Student: The target is a ferric uptake regulator of the Fur family, from Thermoproteaceae: MSEDLANLLRSRGLKVTPQRIAILKLLSSGGHYTIEHVHDKLRDIEPGISISTVYNTLSTLTRLGVLRSFEANGKTWYEIAKHPHLNVICENTGQIIDIDVDLTWIMDELMRRGIKVKDLNIIVNGDCSKMEGK

The starting nanobody, numbered sequentially along its chain, is: QVQLVESGGGLVRPGGSLRLSCAASGSIIISSNLGWYRQAPGKQRELVARIDFVGRASYADSVKGRFTISRDNAKNAVYLQMNSLKPEDTAVYYCNALKRGRYIYKYWGQGTQVTVSS

Co-folded model of the target and the binder:
Amino acid sequence: MSEDLANLLRSRGLKVTPQRIAILKLLSSGGHYTIEHVHDKLRDIEPGISISTVYNTLSTLTRLGVLRSFEANGKTWYEIAKHPHLNVICENTGQIIDIDVDLTWIMDELMRRGIKVKDLNIIVNGDCSKMEGK
Amino acid sequence: QVQLVESGGGLVRPGGSLRLSCAASGSIIISSNLGWYRQAPGKQRELVARIDFVGRASYADSVKGRFTISRDNAKNAVYLQMNSLKPEDTAVYYCNALKRGRYIYKYWGQGTQVTVSS
């Protein structure tokens, strides 16, 4: 895990730092994080870490395609830049869930129309009350 | 130019196992999200398994518990271990890599045939 994350950072031209590894370890378990969530978690490792340092770290990782960000519920959320997927904003619970479906056909359609895709961001606002927790 | 080459397909009896491999030219696997897809004759290509660049995997319901996707970044390869094979698994299997850079880049292999028949 940690050596693979270090090699990932190097493959993107990034120096390996404790903060970057910690962010990648945190986000690798899945989920969506605001800057405040990440800041709170990184204080366990570096108690004096500033919110500005966290922001700059997240921004660098996002620019280089390691993380992805999206806007929902008035906040910026960060996640590992996995395959394109749906982010569902459950308005009844406030949760954001991922629906992992194949979106290659959308990518193919866009390419056929001459569009080079930089990012595909699909936000769904929905009522999740009929989803079972199984 | 990136090329993905699948191997390990073949003919196997129901209940048997196969391990598919996908090798990449160049060092693209470490930085890519990876997947295996399959296409049976007369059907649309369907997702089988995905593994992201931090190692989180997901599977189609039809293969959960039977198939395992894995990546070996040092060998620049991705694998699909297929156990308890059924005739319904018969298809051409394709390796896919998706790399985020200036754009989202997709790479497909040419496929390897898997046939499950008595």
């Amino acid at each position: 895990m940690s050596e693979d994350l270090a090699n990932l950072l190097r493959s993107r031209g990034l120096k390996v730092t404790p903060q970057r590894i910690a962010i990648l370890k945190l986000l690798s378990s899945g989920g969506h994080y605001t800057i405040e969530h990440v800041h709170d978690k990184l204080r366990d490792i570096e108690p004096g870490i500033s919110i500005s340092t966290v922001y700059n770290t997240l921004s660098t990782l996002t620019r280089l395609g390691v993380l992805r960000s999206f806007e929902a519920n008035g906040k910026t959320w960060y996640e590992i830049a996995k395959h394109p997927h749906l982010n569902v904003i459950c308005e009844n619970t406030g949760q954001i869930i991922d629906i992992d479906v194949d979106l290659t056909w959308i990518m193919d359609e866009l390419m056929r129309r001459g569009i080079k895709v930089k990012d595909l961001n699909i936000i769904v606002n929905g009522d999740c009350s009929k989803m079972e927790g199984k | 130019q990136v090329q993905l080459v699948e191997s390990g397909g073949g003919l196997v009896r129901p209940g048997g196992s196969l391990r598919l491999s996908c090798a990449a030219s160049g060092s693209i696997i470490i930085s890519s999200n990876l997947g295996w897809y399959r296409q049976a004759p007369g059907k649309q290509r369907e997702l089988v398994a995905r593994i992201d660049f931090v190692g989180r995997a997901s599977y189609a319901d039809s293969v959960k518990g039977r198939f395992t996707i894995s990546r070996d970044n040092a060998k620049n390869a991705v694998y699909l271990q297929m156990n308890s094979l059924k005739p319904e698994d018969t298809a051409v299997y394709y390796c896919n890599a998706l790399k985020r850079g200036r754009y989202i880049y997709k790479y497909w292999g040419q496929g390897t045939q898997v046939t499950v028949s008595s």

Tutor: All structures and binding effects here come from computation, not measurement.

Student: What happens to predicted binding in the p.Leu34Asp/p.Val54Thr design? Binder Leu34 in CDR1 hydrogen-bonds through its backbone to target His83, and Val54 in CDR2 rests against target Ser28 and Ile80.

Tutor: It likely drops sharply, so the starting design remains the parent. No reliable bound arrangement emerges. Both substitutions make hydrophobic positions more polar, and either could be responsible.

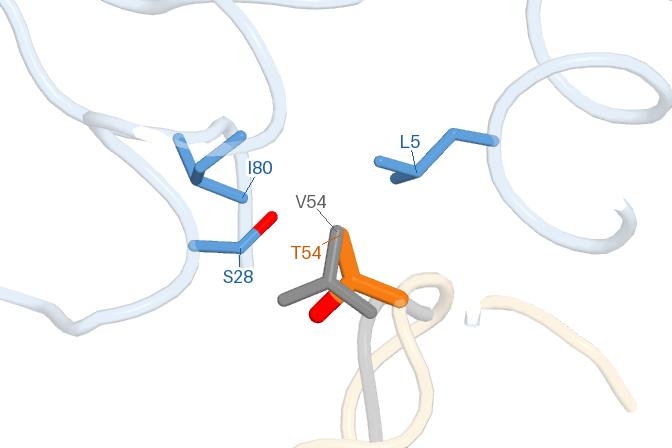
The p.Val54Thr substitution beside target Leu5, Ser28 and Ile80, with the old side chain gray, the new one orange and target residues blue. Each close-up shows one of several predicted models, with close polar atoms joined by dashes; only those that persist from model to model count as bonds in the text.

Student: Should I prioritize p.Asn33Tyr/p.Gly35Asn when choosing binders to make? Binder Asn33 hydrogen-bonds to the target's Ala81 backbone and touches its Lys82 and His83, while Gly35 grazes that histidine.

Tutor: No, predicted binding falls. Tyr33 hydrogen-bonds to the target's Ala81 and Lys82 backbones, and Asn35 to its His83. However, binder Arg50 loses its salt bridge to target Asp102, so the added bulk may disturb neighboring contacts.

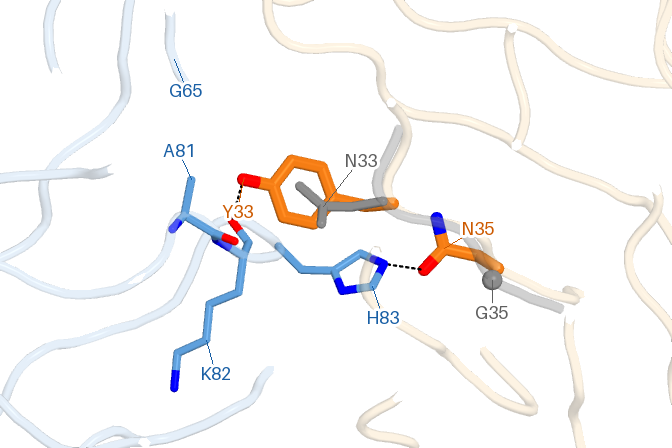
The p.Asn33Tyr/p.Gly35Asn substitutions with target Gly65, Ala81, Lys82 and His83.

Student: Binder Tyr103 in CDR3 lies along target Lys116, Val117 and Lys118. Suppose p.Tyr103Lys were present. Would you expect a poorer binder?

Tutor: Yes, a much poorer one is predicted, with no convincing placement on the target. The likely cause is trading an aromatic surface for a positive charge beside two target lysines.

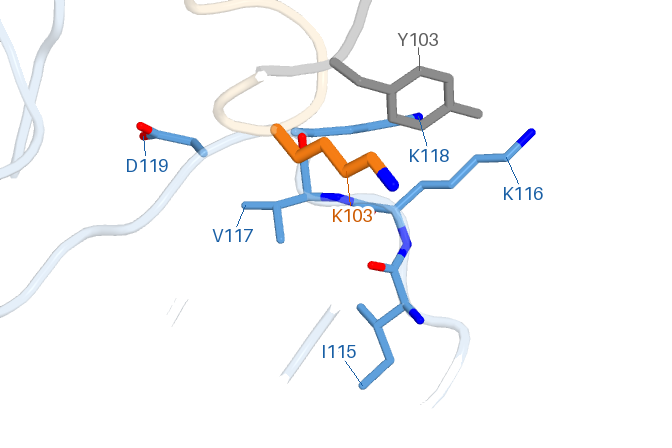
The p.Tyr103Lys design laid onto the parent's pose, near target Lys116, Val117 and Lys118.

Student: Would the modelled nanobody bind better or worse after p.Val54Tyr, replacing the valine against target Ser28 and Ile80?

Tutor: Far worse, by prediction, and the complex becomes uncertain. Tyrosine may be too large here. Together with the threonine design, this suggests a preference for a compact hydrophobic side chain.

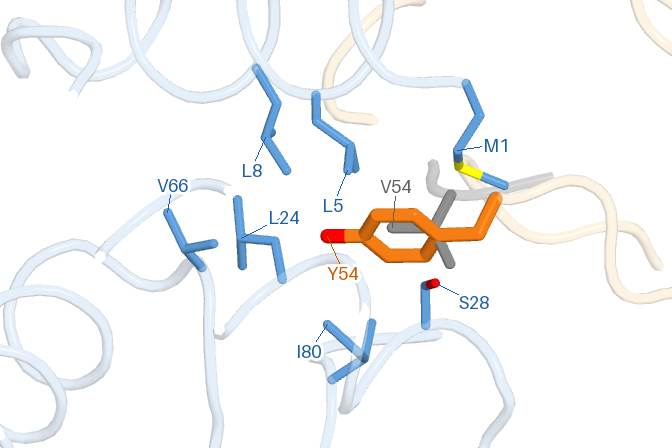
The p.Val54Tyr substitution among target Leu5, Leu8, Ser28 and Ile80.

Student: Binder Leu98 in CDR3 touches target Pro84. Is p.Leu98Phe likely to make the binder stickier?

Tutor: No, predicted binding is about unchanged, and the parent keeps leucine. The ring also reaches target His83 and Thr104, but binder Arg50 loses its salt bridge and binder Lys106 its hydrogen bond to the target's Thr104 backbone. Gains and losses may cancel.

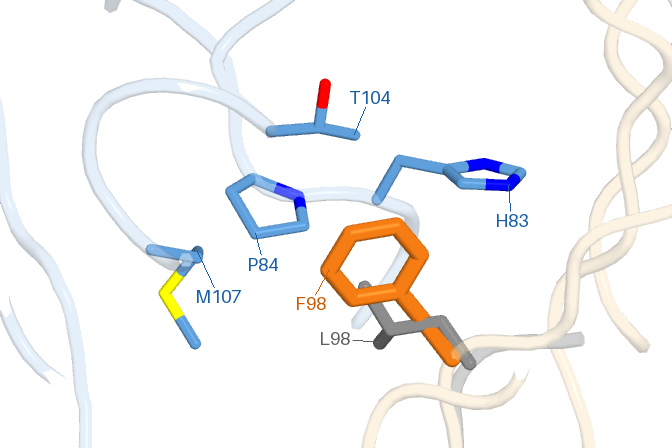
The p.Leu98Phe substitution with target His83, Pro84, Thr104 and Met107.

Student: What happens with p.Arg50Gly/p.Asp52Tyr? In CDR2, Arg50 leans on target His83 and pairs with target Asp102, while Asp52 touches target Lys82.

Tutor: Binding is predicted to fall steeply, leaving no dependable pose. Glycine cannot supply the salt bridge, and tyrosine replaces a small acid beside a lysine. Either could spoil the charge matching.

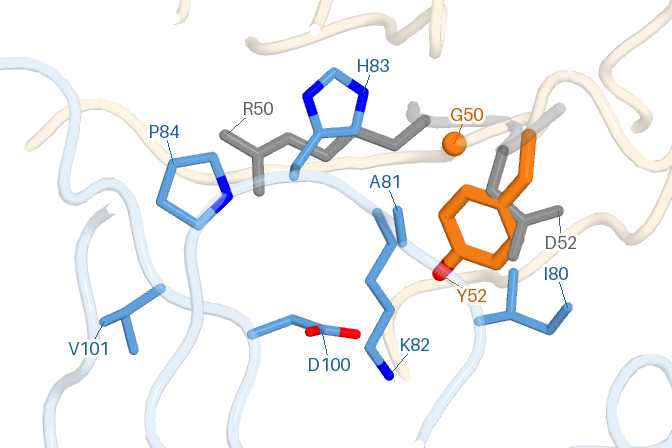
The p.Arg50Gly/p.Asp52Tyr substitutions near target Lys82, His83 and Asp100.

Student: Should I prioritize p.Leu34Met/p.Arg100Tyr? Leu34 has its backbone bond to target His83. Binder Arg100 hydrogen-bonds with the target's Arg12 and Lys82, touches its Ala81 and forms a salt bridge with its Asp119, but sits near its Arg68.

Tutor: Yes, predicted binding rises, and this becomes the parent. The hydrogen bonds at both positions survive, as does the Ala81 contact. Tyr100 gives up the salt bridge but plausibly relieves repulsion from target Arg68. Methionine may also contribute, since neither substitution appears alone.

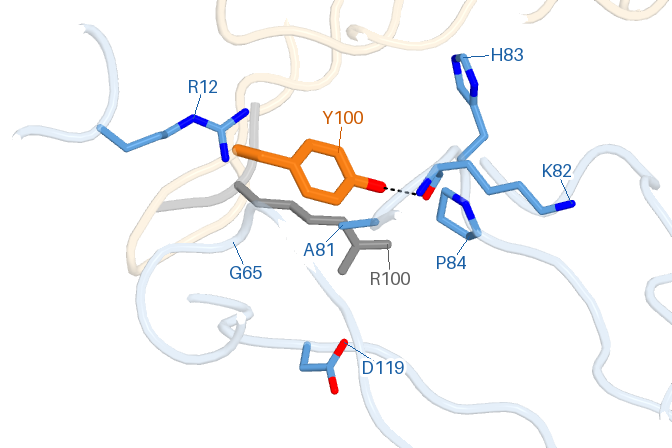
The p.Arg100Tyr substitution with target Arg12, Ala81, Lys82 and Asp119.

Student: Suppose p.Asn33Val/p.Tyr103Asn were present, changing the residues that bond to target Ala81 and cover target Lys116 through Lys118. Would the binder be poorer?

Tutor: Yes, poorer in the prediction. Val33 still touches target Lys82 and His83 but cannot make the side-chain hydrogen bond. Asn103 exchanges broad packing for a hydrogen bond to target Lys118. Both losses could matter.

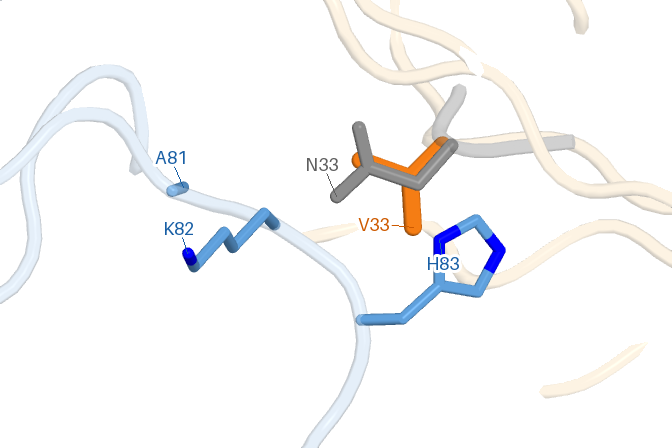
The p.Asn33Val substitution beside target Ala81, Lys82 and His83.

Student: Binder Arg102 in CDR3 only brushes target Arg63, Leu64 and Lys118. Would predicted binding be better or worse after p.Arg102Glu?

Tutor: Better, as modelled, so Glu102 joins the parent. It merely skims target Lys118, but a negative charge probably suits these positive surroundings even without a salt bridge. Elsewhere, binder Arg56 gains a hydrogen bond to the target's Ser28 backbone.

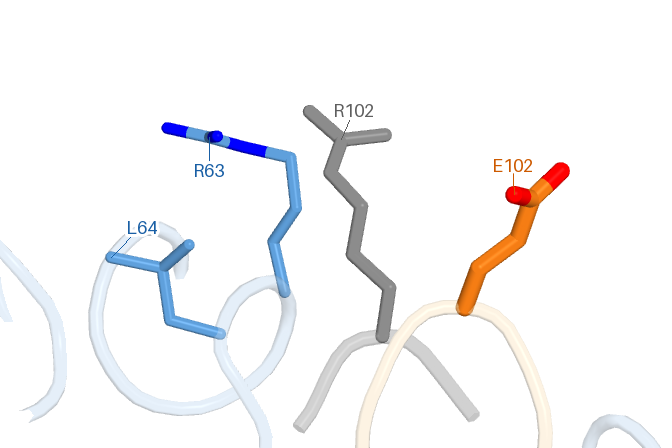
The p.Arg102Glu substitution near target Arg63 and Leu64.

Student: Is p.Asn33Asp/p.Lys99Leu likely to make it stickier? Binder Asn33 bonds to the target's Ala81 backbone, and Lys99 has glancing contact with target Arg12.

Tutor: No, it is predicted to be far less sticky. Asp33 bonds to target His83 instead, and Leu99 makes no lasting contact. Aspartate lacks asparagine's hydrogen-bond donor, which may explain the lost Ala81 link, though Leu99 could share the blame for the decline.

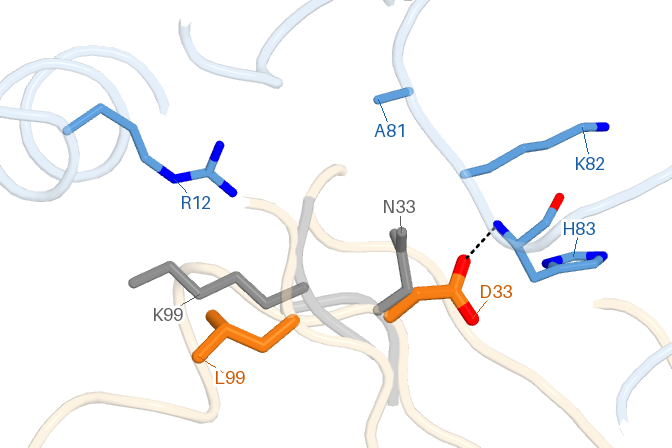
The p.Asn33Asp/p.Lys99Leu substitutions with target Arg12, Ala81, Lys82 and His83.

Student: Binder Phe53 in CDR2 sits on target Leu8, Val66, Ile80 and Ala81. What happens in the p.Phe53Ile design?

Tutor: Predicted binding goes up, making this the parent. Ile53 retains target Leu8, Val66 and Ile80, and binder Val54 now reaches target Leu5. A smaller, branched side chain may let the loop settle more snugly on this hydrophobic patch.

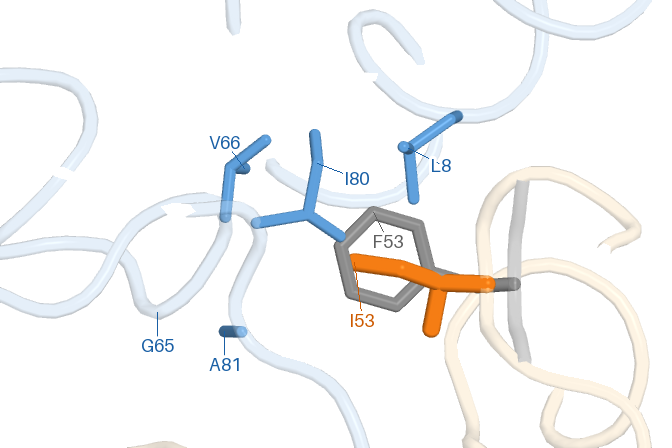
The p.Phe53Ile substitution among target Leu8, Val66, Ile80 and Ala81.

Student: Should I prioritize p.Ile53Ala/p.Tyr103Met? It alters the isoleucine on that patch and the tyrosine along target Lys116 through Lys118.

Tutor: No, computed binding falls greatly. Ala53 reaches only target Leu8, and Met103 misses target Val117. Binder Asn33 and Tyr37 also lose hydrogen bonds. Reduced packing at the two sites probably loosens the wider interface.

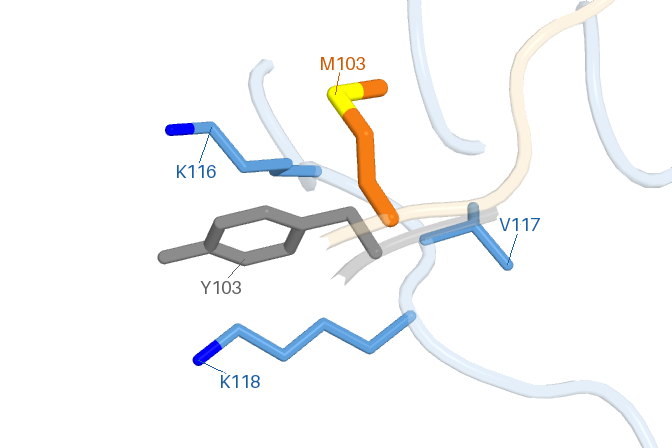
The p.Tyr103Met substitution beside target Lys116, Val117 and Lys118.

Student: Suppose p.Ile53Tyr/p.Ile104Ala were present. Ile53 occupies that same patch, while binder Ile104 contacts target Met107 and Val117 through Asp119, pairing backbones with Val117. Would the binder be poorer?

Tutor: Yes, it is expected to be far poorer, and no trustworthy complex emerges. Tyrosine may bring an unwelcome hydroxyl into the patch, while alanine removes most of a hydrophobic anchor. Their effects cannot be separated.

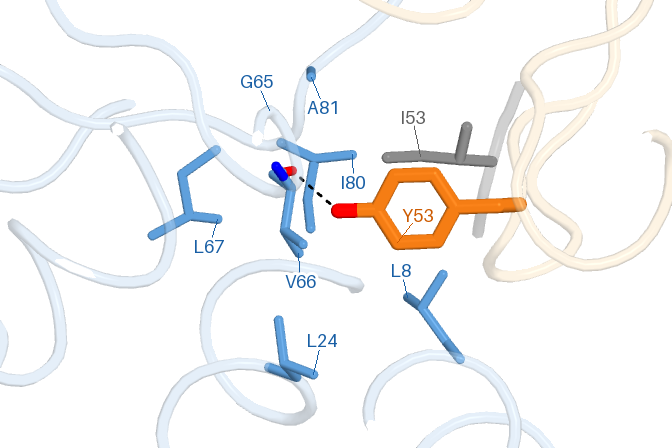
The p.Ile53Tyr substitution among target Leu8, Val66, Ile80 and Ala81.

Student: Would it fare better or worse after p.Ser31Asn/p.Arg56Phe? Binder Ser31 touches target Arg12 and makes a backbone hydrogen bond to it. Binder Arg56 rests on target Ile80, near the positive target Lys82.

Tutor: Worse, according to the predictions. Asn31 keeps the backbone bond and touches target Leu8, while Phe56 moves to target Ser28 and Ser29. Binder Tyr37 loses hydrogen bonds to target Asp102 and Thr104, perhaps outweighing any relief of repulsion and the new bonds from binder Arg45.

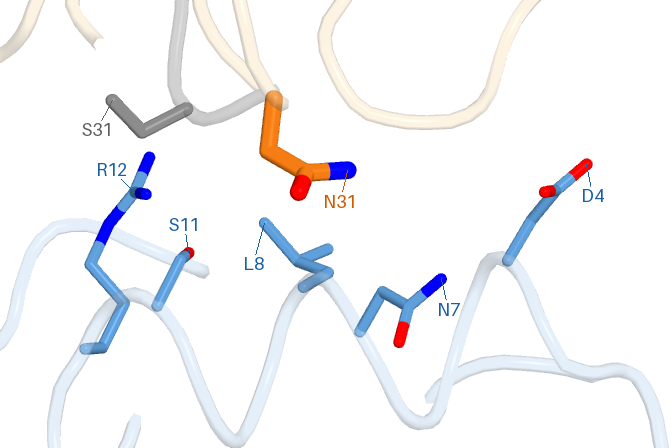
The p.Ser31Asn substitution with target Asn7, Leu8, Ser11 and Arg12.

Student: Binder Ser32 in CDR1 has no persistent target contact. Is p.Ser32Asn likely to make it stickier?

Tutor: No, much less sticky by prediction. Asn32 hydrogen-bonds to the target's Arg12 and Gly65 backbone, but binder Ser31 and Asn33 lose their bonds to target Arg12 and Ala81. The new contacts seem to pull the loop out of position.

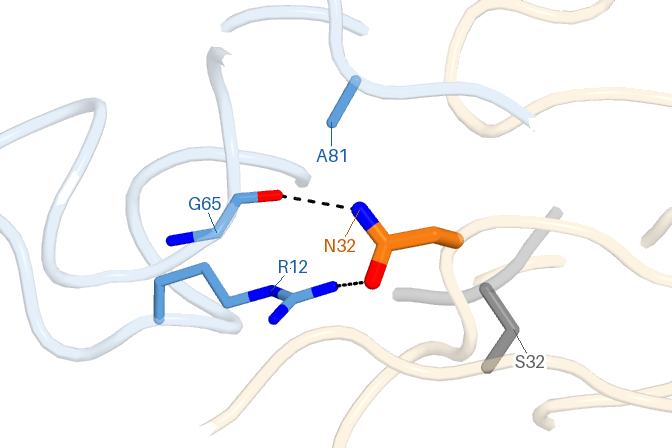
The p.Ser32Asn substitution near target Arg12, Gly65 and Ala81.

Student: What happens with p.Gly55Asn/p.Lys106Leu? Binder Gly55 has no stable target partner, while Lys106 touches target Thr104 and forms a salt bridge with target Asp108.

Tutor: Modelled binding goes up, and both substitutions are kept. Asn55 hydrogen-bonds to target Asp4, and Leu106 lies against Thr104 and Met111 on a target helix. The salt bridge goes, but binder Trp108 now hydrogen-bonds to target Asp108. Either site could supply the gain.

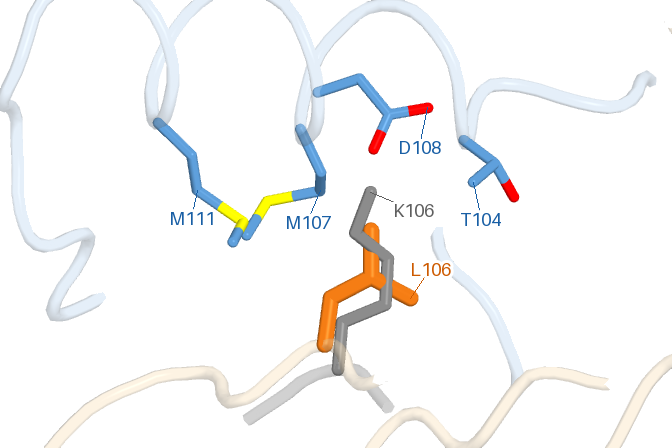
The p.Lys106Leu substitution with target Thr104, Met107, Asp108 and Met111.

Student: Which design is best overall?

Tutor: The one carrying p.Leu34Met/p.Phe53Ile/p.Gly55Asn/p.Arg100Tyr/p.Arg102Glu/p.Lys106Leu. It has a confidently modelled interface and is predicted to bind far better than the start. Its sequence is: QVQLVESGGGLVRPGGSLRLSCAASGSIIISSNMGWYRQAPGKQRELVARIDIVNRASYADSVKGRFTISRDNAKNAVYLQMNSLKPEDTAVYYCNALKYGEYIYLYWGQGTQVTVSS

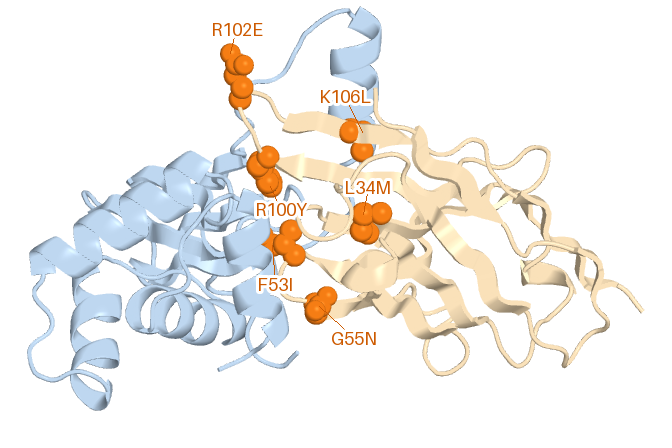
The whole final complex, with the target pale blue, the binder pale orange and side chains that differ from the start as orange spheres.

Student: So what does this target want from a binder?

Tutor: The predictions favor branched hydrophobic residues at binder positions 53 and 54, against the target's Leu5, Leu8, Val66 and Ile80. In CDR3, they favor aromatic Tyr103 and hydrophobic Ile104 along the target loop around Val117, and an acid at 102 near target Lys118. Neutral Tyr100, Met34, polar Asn55 and hydrophobic Leu106 also feature in the best binder, though their support comes from paired substitutions.

They also favor preserving the polar links from binder Ser31 to target Arg12, Asn33 to target Ala81, Arg50 to target Asp102, and framework Tyr37 to target Asp102 and Thr104. In the binder, they argue against lysine at 103, tyrosine at 54 and asparagine at 32, and more tentatively against shrinking 53 or 104 to alanine. Avoid gaining a new hydrogen bond at the expense of those its neighbors already make.